# Mutating a nanobody against a bacterial DUF1492 protein

The starting design was a nanobody (VHH) aimed at a bacterial DUF1492 domain-containing protein. It had no well-defined position on the target, so none of its contacts could be trusted. Nothing here was measured: all structures and binding effects are computational predictions.

Target sequence: MNAKEYLKQAFYLDKRINSKLEQVESLNALATKATSTLSDMPKSPNRGTSKLEDTIIKIVDLQEEINRDIDKLVDLKKEIVRTIKKIEDKELQVVLEKRYLCFESWEKIAVEMNYSIQHIFRLHSKALKNIEI

Starting nanobody: QVQLVESGGGLVQAGGSLRLSCAASGLTLSDYLLGWFRQAPGKEREFVAAIFPNGGTHYADSVKGRFTISRDNSKNTQYLQMNSLKPEDTAVYYCAALTTGSRTRYSPIAYWGQGTQVTVSS

Predicted complex (target, then binder):
Amino acid sequence: MNAKEYLKQAFYLDKRINSKLEQVESLNALATKATSTLSDMPKSPNRGTSKLEDTIIKIVDLQEEINRDIDKLVDLKKEIVRTIKKIEDKELQVVLEKRYLCFESWEKIAVEMNYSIQHIFRLHSKALKNIEI
Amino acid sequence: QVQLVESGGGLVQAGGSLRLSCAASGLTLSDYLLGWFRQAPGKEREFVAAIFPNGGTHYADSVKGRFTISRDNSKNTQYLQMNSLKPEDTAVYYCAALTTGSRTRYSPIAYWGQGTQVTVSS
Repeated sequence: MNAKEYLKQAFYLDKRINSKLEQVESLNALATKATSTLSDMPKSPNRGTSKLEDTIIKIVDLQEEINRDIDKLVDLKKEIVRTIKKIEDKELQVVLEKRYLCFESWEKIAVEMNYSIQHIFRLHSKALKNIEI
Repeated sequence: QVQLVESGGGLVQAGGSLRLSCAASGLTLSDYLLGWFRQAPGKEREFVAAIFPNGGTHYADSVKGRFTISRDNSKNTQYLQMNSLKPEDTAVYYCAALTTGSRTRYSPIAYWGQGTQVTVSS
């Protein structure tokens, strides 16, 4: 695994968490709608109750997956922080922190550090060469 | 800050009754999908009962007619009334509050209690 792949692990896990959060919101909306139908008089109790139970189980399973993924993300970020801190040049550390721990765009990093985007790319390339995995 | 605390578990003879309570602090239970789950040794956790913000309820087939989920919004507490208990109901029972609607990405989606043991003897 190269340095860039190593550092991007947190970003990809973050995107997976967001995807699962969207799925949970969708399932919650379905469960709420189905419950409103059942609360007065169930018309097909076996069919309706079976679908609702399945939806609730899926919500719980996704939330458990999200919790595990968040725990992994916290641990992964701690590992990445330790790896970045091994770099002597503090400016290179800041570029990597902003990009791979804060998930900032290159344009935002350039503005915040008062550099051109081209200079940020040079710092980033230099920083990757200094990563010890 | 958010805490769910179960109480009311214990040892009971078959055919007996127990009432589990789950008191919440740091959240308003009426905003959540509330539930009870259980896990027997060596088995996967299974769904028992749910109550939705609109008051609708749902039960697993294995407990229908014997268990009743409810909540008291004034006490910020949910309940599971368990009647006609069987040895198969022996498990650790967990209360849960599941987030509905949009939440911040790092807010917990589900809150869980620590669990309370229910043992039904023959």

Residues are numbered sequentially along each chain, not by an antibody scheme. Every mutation was made in the nanobody, and each variant was compared with the parent sequence, meaning the best design up to that point.

## F52L

F52, in CDR2, had no reliable contacts to begin with. Against the target, the F52L variant was predicted to perform on par with the parent sequence. Swapping the ring for a smaller hydrophobic side chain left the placement unresolved, and the mutation was not kept.

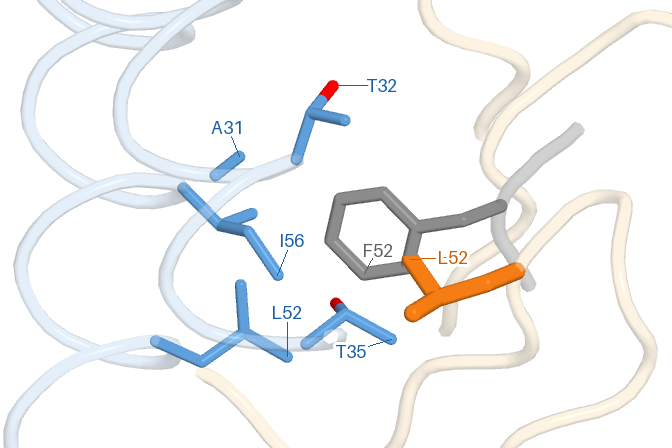
F52L near target A31, T32, T35 and I56, with the old side chain gray, the new one orange and target residues blue. Dashes in these pictures mark polar contacts in a single prediction; the description keeps to bonds found in a majority of the models.

## R103K+R105S+I109V

These CDR3 positions also lacked assignable contacts. Incorporating R103K+R105S+I109V boosted predicted affinity, and the variant became the parent sequence.

The nanobody now took up a defined position. V109 rested against target Q63 and I66, and its backbone hydrogen-bonded to target N67. K103 only grazed target L21, while S105 had no consistent partner. The contacts pointed to valine, though this variant could not separate the three mutations.

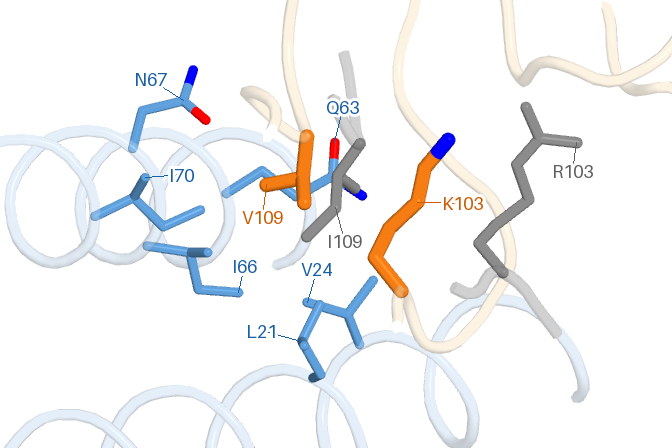
I109V and R103K beside target L21, Q63, I66 and N67.

## V109I

This reversal added a carbon to the valine lying against target Q63 and I66 and bonding to N67. With V109I, predicted binding went down, and the complex became ill-defined again. Valine therefore contributed to the earlier gain, perhaps because isoleucine crowded the target helix. V109 stayed.

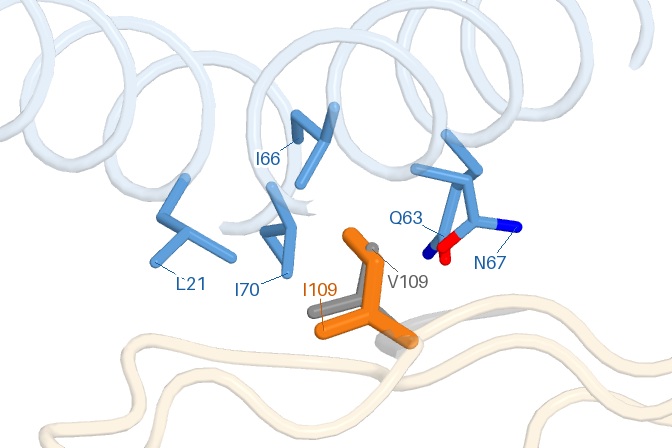
V109I beside target Q63, I66 and N67.

## F52M+S102N

In the parent sequence, F52 covered target A31, T32, T35 and I56, while S102 in CDR3 brushed target E25. The F52M+S102N variant was predicted to perform far worse and was dropped. It had no dependable placement. Flexible methionine may have covered the patch less well than a flat ring, but S102N could also have been responsible.

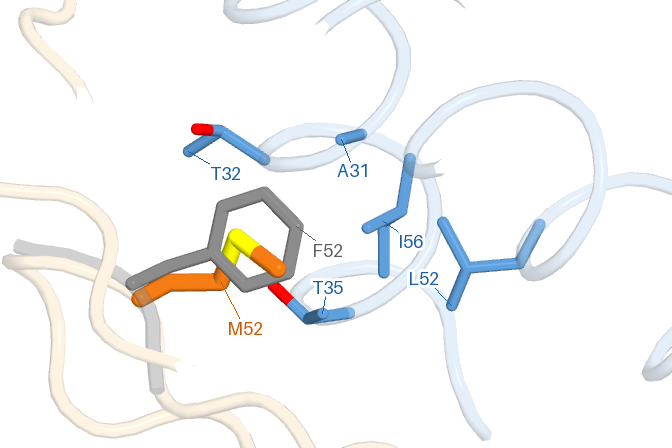
F52M beside target A31, T32, T35 and I56.

## A110T

A110, in CDR3, touched target Q63 and made a backbone hydrogen bond to target N67. Incorporating A110T reduced predicted affinity, so alanine stayed. The binding position became uncertain. Threonine branches right next to the backbone, which may have been awkward where the main chain approached the target.

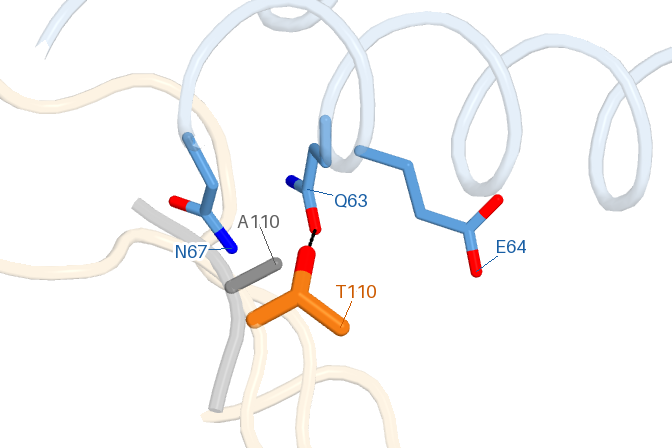
A110T beside target Q63, E64 and N67.

## N54D+Y106F

N54, in CDR2, skimmed target T32, T35 and S36. Y106, in CDR3, hydrogen-bonded to target D14 and K77 and leaned on L73 and K77. For N54D+Y106F, computed binding fell, and the pair was set aside. No clear arrangement emerged. Phenylalanine lacks tyrosine's hydrogen-bonding hydroxyl, but the new charge at 54 was an equally possible cause.

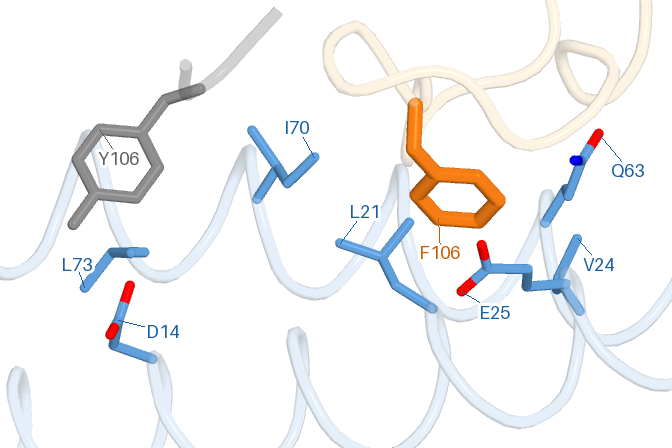
Y106F near target D14, I70 and L73, with the variant laid onto the earlier design's pose.

## G56N+T57I

Both CDR2 residues made only glancing contact with target T35. The G56N+T57I variant was predicted to perform worse than the parent sequence, which was retained. Its placement was unresolved, and such faint contacts did not explain the loss. Replacing glycine may have strained the CDR2 turn.

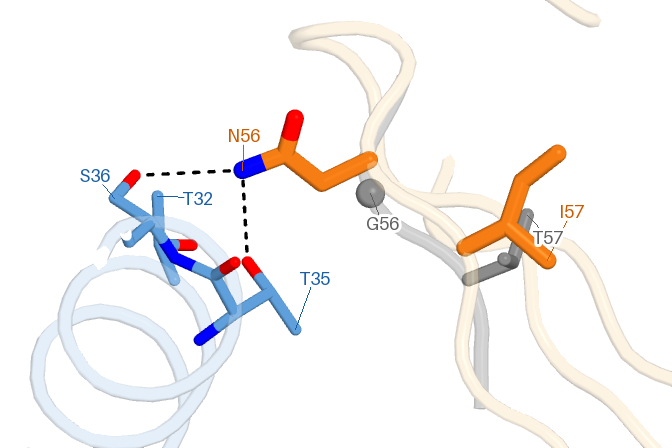
G56N and T57I near target T32, T35 and S36.

## F52Y+H58N+S107E

F52 covered the target patch around A31 and I56. H58, also in CDR2, hydrogen-bonded to the backbone of target T49 and lay against T49, L52, E53 and I56. S107, in CDR3, grazed target I70.

Incorporating F52Y+H58N+S107E lowered predicted affinity, and the set was discarded. The nanobody no longer settled in one place. An added hydroxyl at 52 or a lost ring at 58 could have disturbed the CDR2 packing, though neither was isolated.

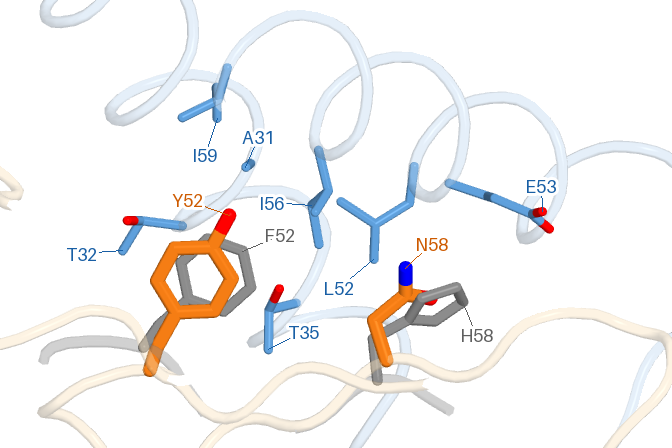
F52Y and H58N near target A31, T35, L52, E53 and I56.

## T99Y

T99, in CDR3, hydrogen-bonded to target Q63 through both backbone and side chain. With T99Y, predicted binding went up, and this variant became the parent sequence.

Y99 kept only the backbone bond, and the gains appeared elsewhere. Nanobody T100 now met target V24 and hydrogen-bonded to N28, while nanobody T104 reached target L21. Replacing threonine probably helped indirectly, by letting the loop sit differently.

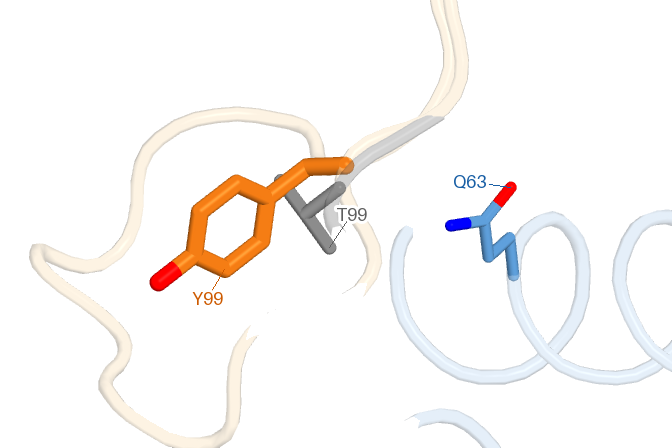
T99Y beside target Q63.

## L33P+F52R+G56L

L33, in CDR1, lightly touched target N28 and I59. F52 still covered target A31, T32, T35 and I56, and G56 skimmed T35. The L33P+F52R+G56L variant was predicted to perform far worse and was rejected. It had no reliable placement, and each mutation carried a risk: proline restricts the backbone, arginine brought charge to an uncharged patch, and leucine removed glycine's flexibility.

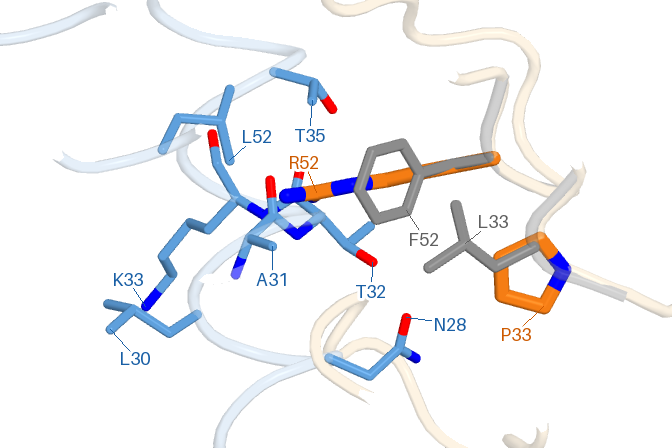
F52R and L33P near target N28, A31, T32 and T35, with the variant laid onto the earlier design's pose.

## L33Y+H58D+L98P

L33 lay at the fringe of target N28 and I59, H58 held target T49, L52, E53 and I56, and L98 in CDR3 pressed against target V60 and Q63. Incorporating L33Y+H58D+L98P sharply reduced predicted affinity, leaving the parent sequence in place. The complex was poorly defined. Aspartate may have been repelled by target E53, and proline may have distorted the base of CDR3.

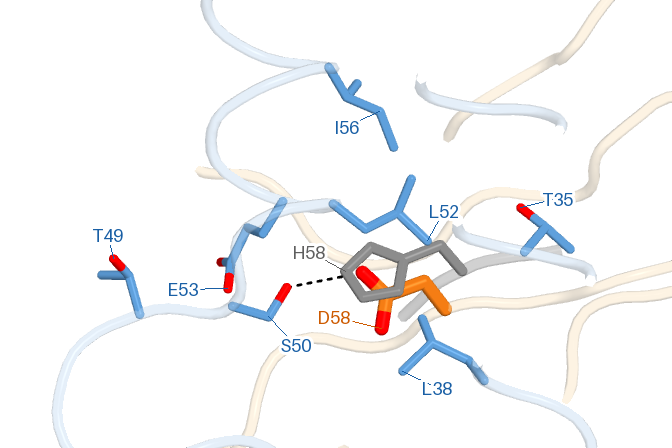
H58D near target T49, L52, E53 and I56.

## L33F+Y106L+V109T

L33 brushed target N28 and I59, Y106 bonded to target D14 and touched L73, and V109 sat against target Q63 and I66 with its backbone bonded to N67. For L33F+Y106L+V109T, computed binding dropped steeply, and none was kept. No trustworthy contacts remained. Threonine resembles valine in shape but is polar, which may have suited target I66 poorly, although the other mutations clouded the reading.

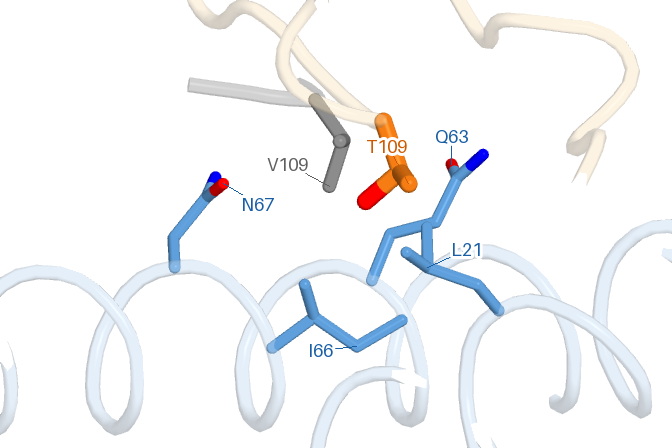
V109T beside target Q63, I66 and N67.

## N54S+A110G

N54 skimmed target T32, T35 and S36, and the A110 backbone bonded to target N67. The N54S+A110G variant was predicted to perform worse than the parent sequence and was not adopted. G110 kept the backbone bond, while S54 grazed only target T32. These small differences explained little, though glycine may have loosened CDR3.

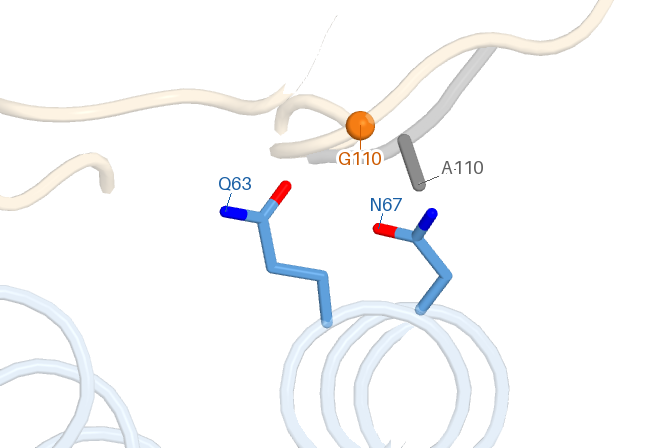
A110G beside target Q63 and N67.

## L33I+T104S+Y106F

L33 was marginal to target N28 and I59, T104 rested on target L21, and Y106 engaged target D14 and L73. Incorporating L33I+T104S+Y106F greatly weakened predicted affinity, so the parent sequence stood. The placement became uncertain. Losing threonine's methyl and tyrosine's hydroxyl may have mattered, but so may position 33, where every replacement had come in a much poorer variant.

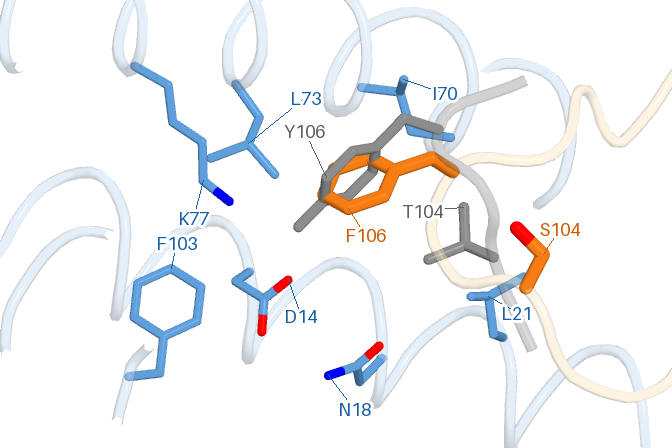
Y106F and T104S near target D14, L21 and L73.

## K103R+A110L

K103 only grazed target L21, and A110 offered its backbone bond to target N67. With K103R+A110L, predicted binding rose, giving a new parent sequence.

The restored R103 formed a salt bridge with target D14, hydrogen-bonded to N18 and lay along I17 and L21. L110 kept the backbone bond and added packing against target Q63 and E64. Nanobody L98 reached target I59 and the V109 backbone bonded to target Q63, while T104 lost its hold on target L21.

Arginine's broad charged tip can serve several polar partners, and leucine adds surface without branching next to the backbone. Either or both could have driven the gain.

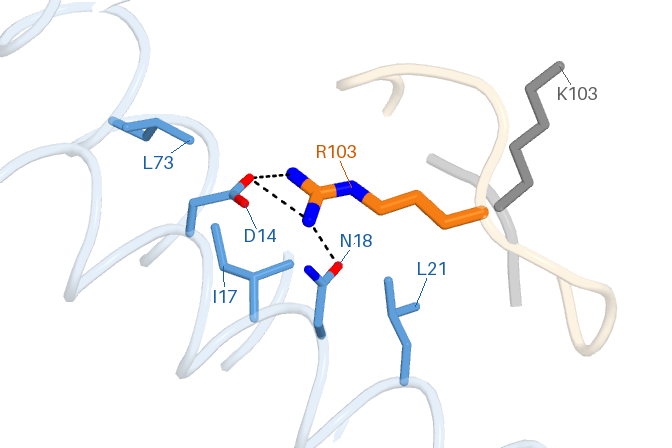
K103R beside target D14, I17, N18 and L21.

## Y99T+L110A

Y99 made a backbone bond to target Q63, while L110 lay against target Q63 and E64 and bonded to N67. The Y99T+L110A variant was predicted to perform far worse, so both reversals were rejected.

The backbone bonds survived, but the packing at 110 vanished. Nanobody L98 lost target I59, which L33 picked up, and T100 and S102 lost hydrogen bonds to target N28 and E25. R103 alone was apparently not enough to keep the loop well seated.

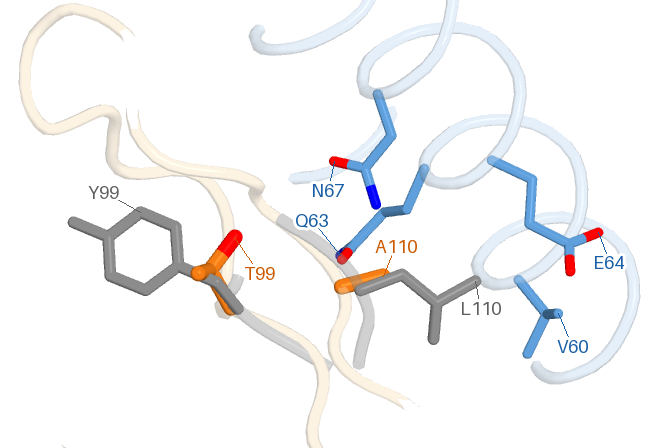
L110A and Y99T near target V60, Q63, E64 and N67.

## L98F+R103I

L98 nestled against target I59, V60 and Q63, and R103 engaged target D14, I17, N18 and L21. Incorporating L98F+R103I cut predicted affinity severely, and the pair was dropped. F98 no longer reached target I59, and I103 retained only target L21. Isoleucine cannot form a salt bridge or side-chain hydrogen bond, a likely cost, though the bulkier F98 may have contributed.

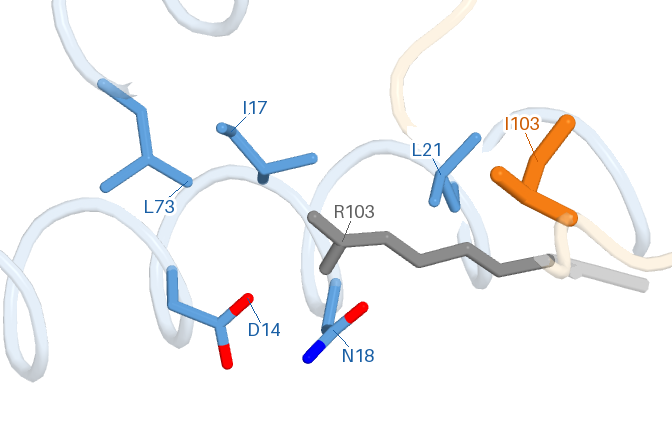
R103I beside target D14, I17, N18 and L21.

## Y99A+Y106L+S107E

Y99 bonded to target Q63 through its backbone, Y106 lay against target L73 and K77 and hydrogen-bonded to K77, and S107 grazed target I70. For Y99A+Y106L+S107E, predicted binding stayed about level, and the parent sequence was kept.

A99 preserved the backbone bond, L106 shifted to target V74, and E107 still only brushed target I70. Nanobody T100 lost its bond to target N28. Neither tyrosine seemed essential in this setting, although gains and losses may have cancelled.

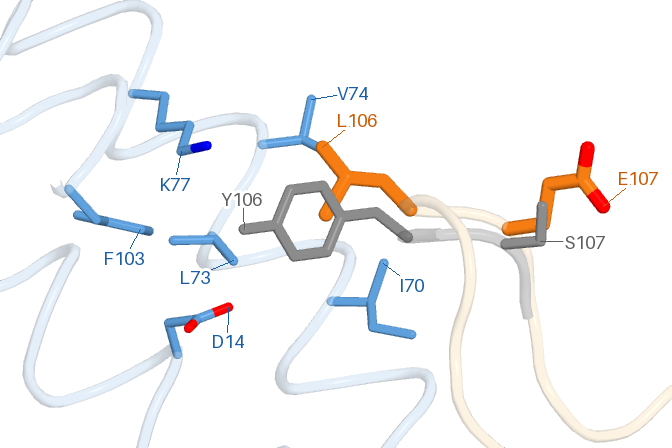
Y106L and S107E near target I70, L73, V74 and K77.

## What the predictions favored

The best design was the K103R+A110L variant, which differed from the start by T99Y+R105S+I109V+A110L. It had a well-defined modelled interface and was predicted to bind far better than the starting nanobody.

Final nanobody: QVQLVESGGGLVQAGGSLRLSCAASGLTLSDYLLGWFRQAPGKEREFVAAIFPNGGTHYADSVKGRFTISRDNSKNTQYLQMNSLKPEDTAVYYCAALYTGSRTSYSPVLYWGQGTQVTVSS

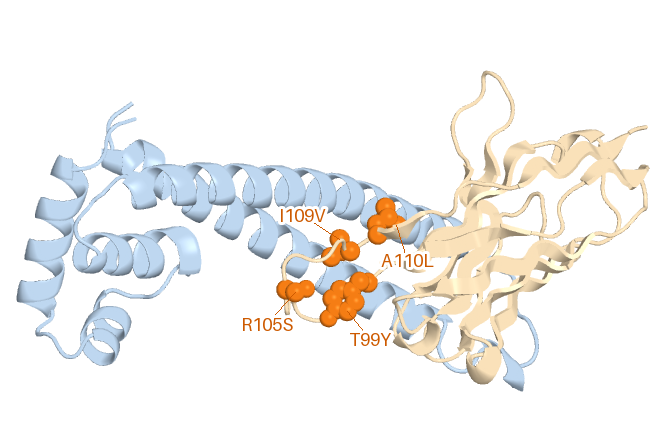
The whole final complex, with the target pale blue, the nanobody pale orange and side chains differing from the start as orange spheres.

The predictions favored a CDR3 laid across the target's helices. Valine at 109 and leucine at 110 covered target Q63, E64 and I66, with backbone bonds to Q63 and N67. Leucine at 98 fitted target I59 and V60, and arginine at 103 suited target D14 and N18. The small polar T100 and S102 bonded to target N28 and E25. Position 99 did better with tyrosine than threonine, yet alanine there and leucine at 106 were tolerated together with S107E.

Outside CDR3, the rings of F52 and H58 covered the target around T35 and L52, though their replacements were mostly tested in combination. Framework F37, F47 and W112 met the hydrophobic stretch of target I56, I57 and V60, and framework R45 paired with target E64. These framework residues were never varied.

The clearest mutations to avoid were isoleucine at 109 and threonine at 110. Evidence from combined mutations also argued against charge at 52 or 58, proline at 33 or 98, replacing G56, and a purely hydrophobic side chain at 103.